# A minibinder against adenylate kinase

A histidine sat on a loop at the edge of the binding site, its ring able both to hydrogen-bond and to pack against other side chains. Beside it, two helices presented a nonpolar patch bordered by polar and charged residues. This surface belonged to the target, adenylate kinase from Candidatus Gottesmanbacteria. All structures and outcomes here came from computational prediction, and none was confirmed by experiment.

Target sequence: MHLIIYGPEGSGKGTQANVLSKYYHLPIITSGDLVRAMAEADKGSIGQACRQALESGTYVSDDVMFEIWRQKLATREAKKGFILDGFPRNKHQAEFLLDQVKKNGYKIDRVIYITLGDEEAHRRLKKRNRKLFEGSTEFHDSPERITQRLATYRAREKETLAYFKEMKLLTEINGEQAVEEVFHEIVSG

Starting minibinder, 91 residues: MLSKRLRKLLDEIFEKIQAERRRIFSKYPGVPEEVKQEAYYEVVEYHLEKAREAIESSDDDLSDEEKERQFKELQISLIVALVRAEEREEQ

Structure prediction before any mutation:
């Protein structure tokens, strides 16, 4: 079983990924975990790029990222099943992913999109900002700043979601429920 | 929506699983993390099987379908509780 969990910042997708992982016995795979693993294991140029990115706190190039994912998606472990969290982040990455799994003889079964309404997303982001920036209110308590971050997340998601919907992979779940209720909808679908 | 009896069973199982999780991750320093994680999953599965047996063997008048619904509700509640406990420890 091969799942993608997707949703805006504040949607609770990370918690749902952890619950799914326990329920289905599926590993969660993230780009960050792969970069760290490659930095440790690979002595070549890919490993060096990963080590440099980690040391400098930057992202690897798109070419390095796609090579890391190509190698991971070709493994026997990946063929057995997984949950992807935080990848793909755009349509190009989504097209790459679907092409790679097909080449390796398996498919993505579902893309689970946990939704939030704008008011609920705004409230959750505002609460998170206050926790991170105790003692400064201007930058993180600004309603305009929160609204812009939401618009940014919506724009990045729009094209990717449309692609998965066209592929008939998208399942939308209302994230404005208790964790148990969200999870029950995921596994009952 | 768990009954008082099922809530008590959930709490007992949760505490047993948490105690075993702490033992697995503290007493085996030379064991790979993947092996510890598999042992933890086996502990969770063991306790879920015991809970299923307890629900199925109860002498109430519930149908097999209602007993299965009770088990599924307990299973989901337990898994969510375990995940929340793990997330708090990672902070």
């Amino acid at each position: 079983m091969h799942l993608i969990i997707y949703g805006p910042e504040g949607s609770g997708k990370g918690t749902q990924a952890n619950v799914l992982s326990k329920y289905y016995h599926l590993p969660i795979i993230t780009s960050g975990d792969l970069v760290r693993a490659m930095a440790e294991a690979d002595k070549g140029s890919i490993g060096q790029a990963c080590r440099q990115a980690l040391e400098s706190g930057t992202y690897v190039s798109d070419d390095v990222m796609f090579e890391i994912w190509r190698q991971k998606l070709a493994t026997r472990e990946a063929k057995k099943g997984f949950i992807l969290d935080g990848f793909p982040r755009n349509k190009h990455q989504a097209e790459f992913l679907l092409d790679q799994v097909k080449k390796n003889g398996y498919k993505i079964d579902r893309v689970i999109y946990i939704t939030l309404g704008d008011e609920e997303a705004h409230r959750r982001l505002k609460k998170r900002n206050r926790k991170l920036f105790e003692g400064s209110t201007e930058f993180h308590d600004s309603p305009e700043r929160i609204t812009q971050r939401l618009a940014t997340y919506r724009a990045r998601e729009k094209e990717t979601l449309a692609y998965f919907k066209e592929m008939k992979l998208l399942t939308e779940i209302n994230g404005e429920q208790a964790v148990e209720e969200v999870f029950h909808e995921i596994v009952s679908g | 929506m768990l009954s008082k009896r099922l809530r008590k069973l959930l709490d007992e199982i949760f505490e047993k699983i948490q105690a075993e999780r702490r033992r697995i991750f503290s007493k085996y320093p030379g064991v790979p993390e993947e092996v510890k994680q598999e042992a933890y999953y086996e502990v969770v599965e063991y306790h879920l099987e015991k809970a299923r047996e307890a629900i199925e063997s109860s002498d109430d008048d519930l149908s097999d379908e209602e007993k299965e619904r009770q088990f599924k509700e307990l299973q989901i509640s337990l898994i969510v509780a375990l995940v929340r406990a793990e997330e708090r420890e990672e902070q």

The binder's helix 3 made most of the starting interface. Its Ile76, Ile79, Val80 and Val83 covered the target's patch around Val19, Tyr23 and Phe183, while its Glu86 formed a salt bridge with target Lys22. From helix 2, binder Glu45 reached the loop histidine, His25. Each step made one or more swaps in the parent sequence, meaning the best binder up to that point, and was compared with it.

## Helix 3 and the target's helical face

Step 1. With Ile76Leu/Glu87Tyr, the binder was expected to bind less tightly. In the parent sequence, Ile76 lay against target Phe183 and His184, and Glu87 hydrogen-bonded to target Thr15 and Asn18. The variant could not be placed reliably, so its contacts were unknown. Altered branching at 76 or a bulky ring at the polar end of helix 3 could each have hurt. Neither swap was kept.

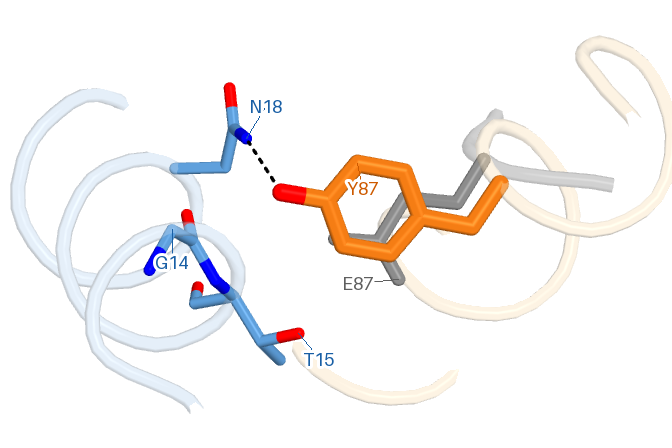
Glu87Tyr near target Gly14, Thr15 and Asn18, with the old side chain in gray, the new one in orange and target residues in blue. In every panel, a dashed line is a polar contact in that particular model; the description keeps to bonds found in a majority of the models.

Step 2. For Gln75Ile/Ile76Val/Arg84Lys, the predicted direction of binding was steeply downward. Along helix 3, Gln75 had rested on target Tyr23, Ile76 on target Phe183 and His184, and Arg84 on target Val179. No dependable arrangement emerged for the variant, which was dropped. Valine may have been too short at 76, though its effect could not be separated from the other two.

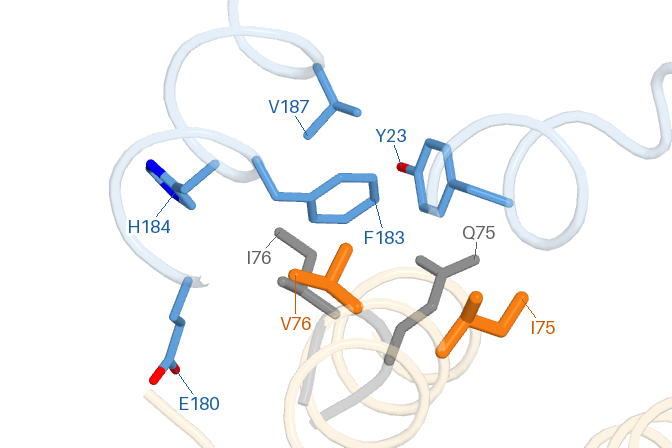
Ile76Val and Gln75Ile with target Tyr23, Glu180, Phe183, His184 and Val187.

Step 3. The Tyr41Gln/Ile79Met variant's modelled engagement with the target faded sharply. Binder Tyr41, on helix 2, had only grazed target Lys22, whereas Ile79 sat centrally among target Val19, Lys22 and Tyr23. The new complex was too uncertain to read. A longer, more flexible methionine perhaps fitted that central spot poorly, but losing the ring at 41 may also have mattered. The parent sequence stood.

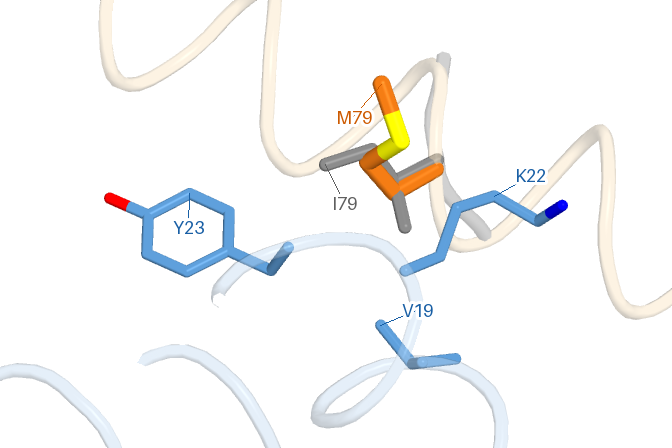
Ile79Met among target Val19, Lys22 and Tyr23.

Step 4. As for Tyr41Asp/Glu45Asp/Val83Leu, this binder was predicted to hold the target far more loosely. Beyond the light touch of Tyr41, the swaps affected Glu45's hydrogen bond to target His25 and Val83's seat on target Asn18, Val19 and Lys22. The variant found no convincing position and was discarded. Shorter reach at 45, crowding at 83 and a new charge at 41 were all possible causes.

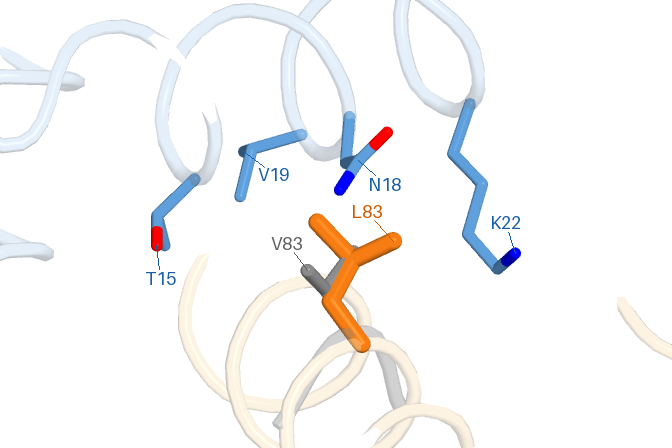
Val83Leu, with the variant laid onto the earlier design's pose, beside target Thr15, Asn18, Val19 and Lys22.

## Around target Tyr23 and Lys22

Step 5. With Tyr40Gln/Tyr41Phe/Lys72Phe, the binder was expected to bind more tightly. On helix 3, Lys72 had scarcely reached target Tyr23, but Phe72 settled against target Tyr23, His184 and Val187. On helix 2, Phe41 lay against target His25, while Gln40 brushed target Lys22 as the tyrosine had.

Elsewhere, binder Glu38 gained a hydrogen bond to target His25, and Ile79 and Val80 reached target Phe183. Binder Val80 lost target Val19, and Glu87 lost its hydrogen bond to target Asn18. The two phenyl rings plausibly helped by covering aromatic and nonpolar surface, although no single swap could take the credit. All three entered the parent sequence.

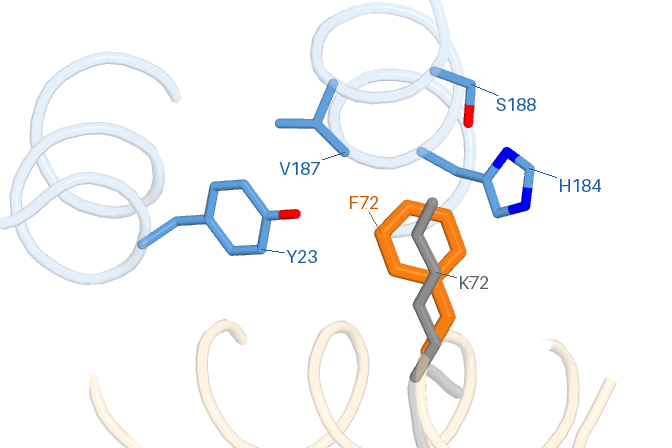
Lys72Phe with target Tyr23, His184, Val187 and Ser188.

Step 6. For Leu74Phe, computed binding moved far downward. Leu74, on helix 3, had made no lasting contact with the target, and the variant's placement was unreliable, so contacts did not explain the loss. The larger ring may have disturbed the binder's own packing. Leucine stayed.

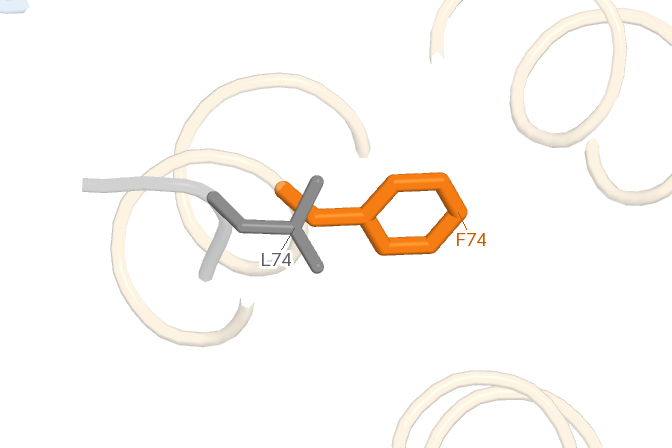
Leu74Phe on the binder, with no target residue close enough to be drawn.

Step 7. The Glu86Asp/Glu87Arg variant's engagement was predicted to fall away steeply. Binder Glu86 had paired with target Lys22, and Glu87 had hydrogen-bonded to target Thr15. No trustworthy complex was obtained after the swaps. Aspartate kept the charge at 86 but shortened its reach, while arginine reversed the charge at 87, and either might have unsettled this end of helix 3. Both glutamates were retained.

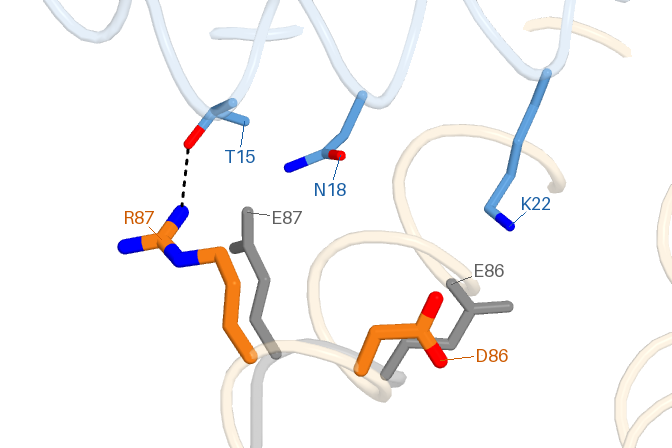
Glu86Asp and Glu87Arg near target Thr15, Asn18 and Lys22.

Step 8. As for Ile79Leu, the binder was modelled as gripping the target more tightly. Ile79 had touched target Val19, Lys22, Tyr23 and Phe183, of which Leu79 kept only Lys22 and Tyr23. Neighbouring binder Val80 traded target Phe183 for Val19. Leucine has the same size as isoleucine but branches farther from the backbone and generally suits helices better, so the gain may have reflected a more comfortable fit. Leu79 was carried forward.

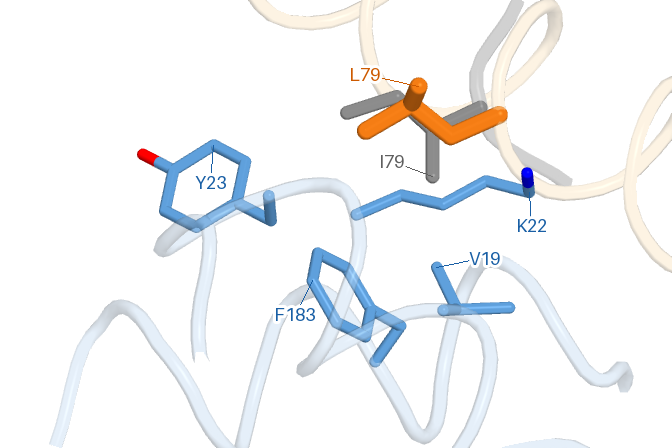
Ile79Leu with target Val19, Lys22, Tyr23 and Phe183.

Step 9. With Ile76Tyr/Glu86Ala, the binder was expected to bind much less tightly. Ile76 had nestled against target Glu180, Phe183 and His184, where tyrosine may have been too large. Alanine at 86 could not supply the salt bridge to target Lys22. The variant's binding geometry remained unresolved, as did each swap's share of the loss, and both were set aside.

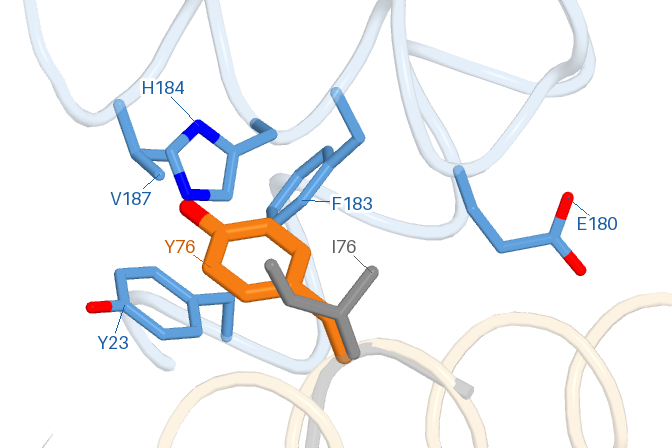
Ile76Tyr, with the variant laid onto the earlier design's pose, among target Tyr23, Glu180, Phe183, His184 and Val187.

## The rim and centre of the interface

Step 10. For Gln37Arg, predicted binding showed essentially no movement. Neither side chain at this helix 2 position held a steady contact with the target. Binder Gln40 picked up a hydrogen bond to target Lys22, with no evident benefit, and the parent sequence was left as it was.

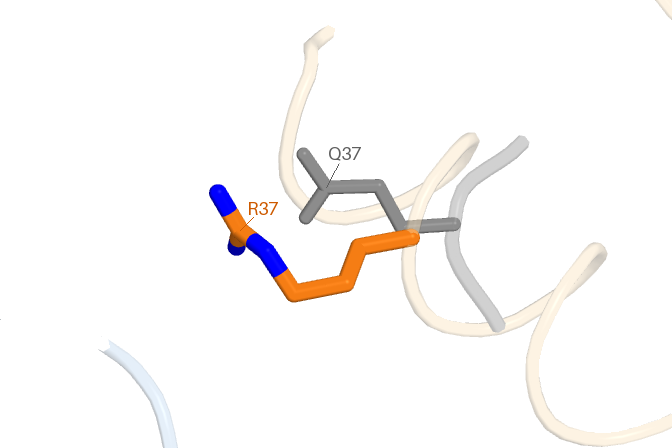
Gln37Arg on the binder, with no target residue near enough to appear.

Step 11. The Met1Gln/Phe72Glu/Leu79Ile variant's computed engagement weakened greatly. Binder position 1, in a loop, had no stable target contact in either form. Glu72 gave up the phenylalanine's packing on target Tyr23, His184 and Val187, and binder Glu38 lost its hydrogen bond to target His25. Ile79 regained target Val19 but undid the favourable swap of step 8. Replacing a ring with a carboxylate beside nonpolar surface probably added to that cost. None of the swaps was kept.

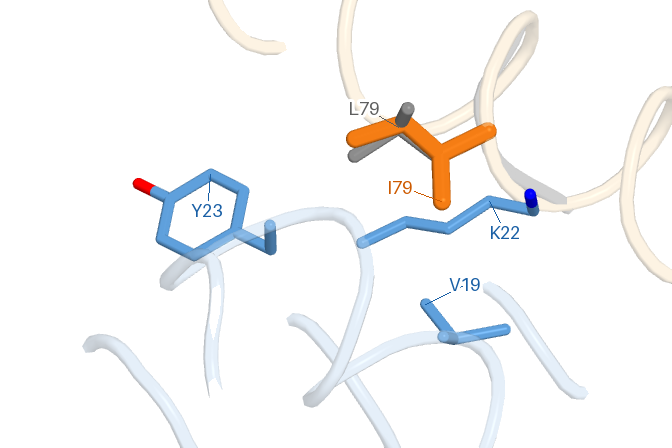
Leu79Ile beside target Val19, Lys22 and Tyr23.

Step 12. As for Glu38Trp/Phe41Leu/Arg84Glu, the prediction was much looser binding. Trp38 leaned on target Pro27 in place of the glutamate's hydrogen bond to target His25. Leu41 still met that histidine and also reached target Lys22, while binder position 84 only skimmed target Val179 before and after. The new packing apparently failed to offset the lost hydrogen bond, the lost ring at 41 or the charge reversal at 84. The variant was dropped.

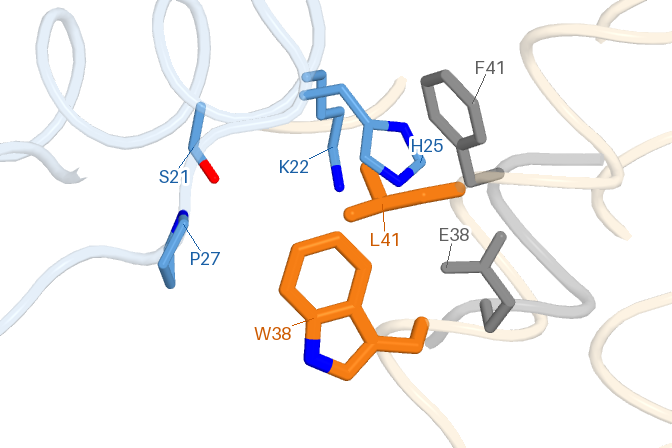
Phe41Leu and Glu38Trp with target Ser21, Lys22, His25 and Pro27.

Step 13. With Glu87Asp, the binder was expected to bind less tightly. Glu87 had hydrogen-bonded to target Thr15, whereas Asp87 made only glancing contact with target Thr15 and Asn18. Because this lone swap preserved the charge and removed one methylene group, reach seemed the likeliest explanation. Glu87 remained.

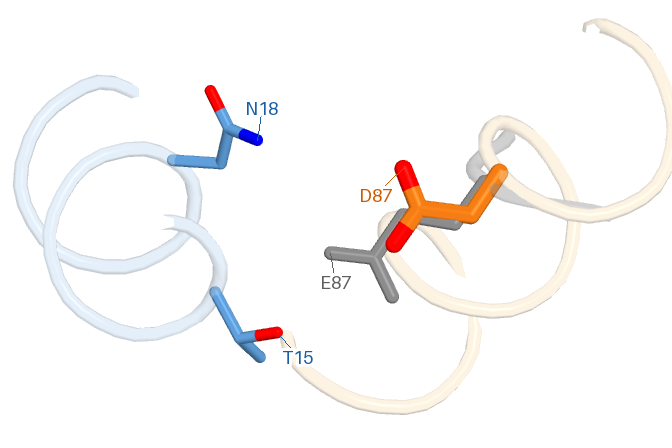
Glu87Asp near target Thr15 and Asn18.

## Helix 2 and the target's His25 loop

Step 14. For Gln37Trp/Gln75Lys, the predicted direction of binding was upward. Where Gln37 had made no steady contact, Trp37 lay across target His25, Leu26 and Pro27. On helix 3, Lys75 rested on target Tyr23 just as glutamine had. The broad indole covered a loop that arginine had not engaged in step 10, making it the likelier contributor, though it was not tested alone. Both swaps joined the parent sequence.

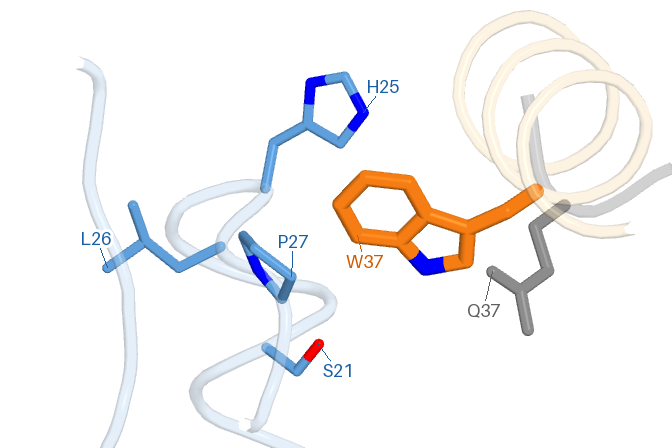
Gln37Trp with target Ser21, His25, Leu26 and Pro27.

Step 15. The Phe25Tyr/Glu38Asn variant's modelled engagement intensified. The binder's own position 25, on helix 1, had no persistent target contact with either ring. Asn38 hydrogen-bonded to target His25 as Glu38 had, so the contacts left the gain unexplained, although they suggested that a neutral amide could serve as the histidine's partner. Both swaps were kept.

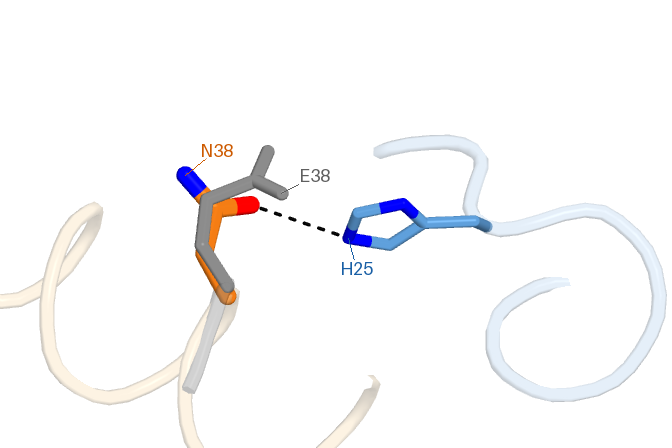
Glu38Asn beside target His25.

## The whole interface

The design from step 15 was the best overall, with a confidently modelled interface and far better predicted binding than the start. It carried Phe25Tyr/Gln37Trp/Glu38Asn/Tyr40Gln/Tyr41Phe/Lys72Phe/Gln75Lys/Ile79Leu.

Final sequence: MLSKRLRKLLDEIFEKIQAERRRIYSKYPGVPEEVKWNAQFEVVEYHLEKAREAIESSDDDLSDEEKERQFFELKISLLVALVRAEEREEQ

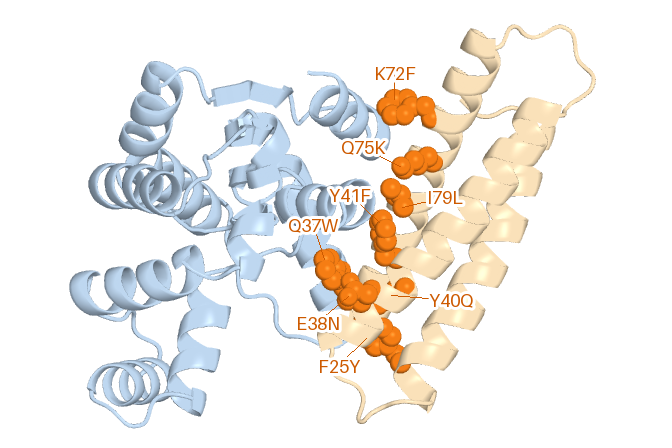
The final complex, with the target in pale blue, the binder in pale orange and side chains that differ from the start as orange spheres.

On binder helix 3, the predictions favoured a nonpolar stripe across the target's helices. Phe72 covered target Tyr23, His184 and Val187, and Ile76 met target Phe183. Leu79, preferred over isoleucine, lay on target Lys22 and Tyr23, while the compact Val80 and Val83 met target Val19. Binder Lys75 and Leu82 added flanking packing. At the stripe's end, the favoured designs kept full-length glutamates, Glu86 for target Lys22 and Glu87 for target Thr15.

On binder helix 2, the predictions favoured surrounding target His25 with aromatic rings at 37 and 41 and a hydrogen-bonding partner at 38.

The clearest things to avoid were aspartate at binder position 87 and phenylalanine at 74, each predicted to weaken binding on its own. Replacing Ile76 or Glu86, enlarging Val83, or placing methionine at 79, glutamate at 72 or tryptophan at 38 also went with weaker predicted binding, but only in combination with other swaps, so those warnings were less certain.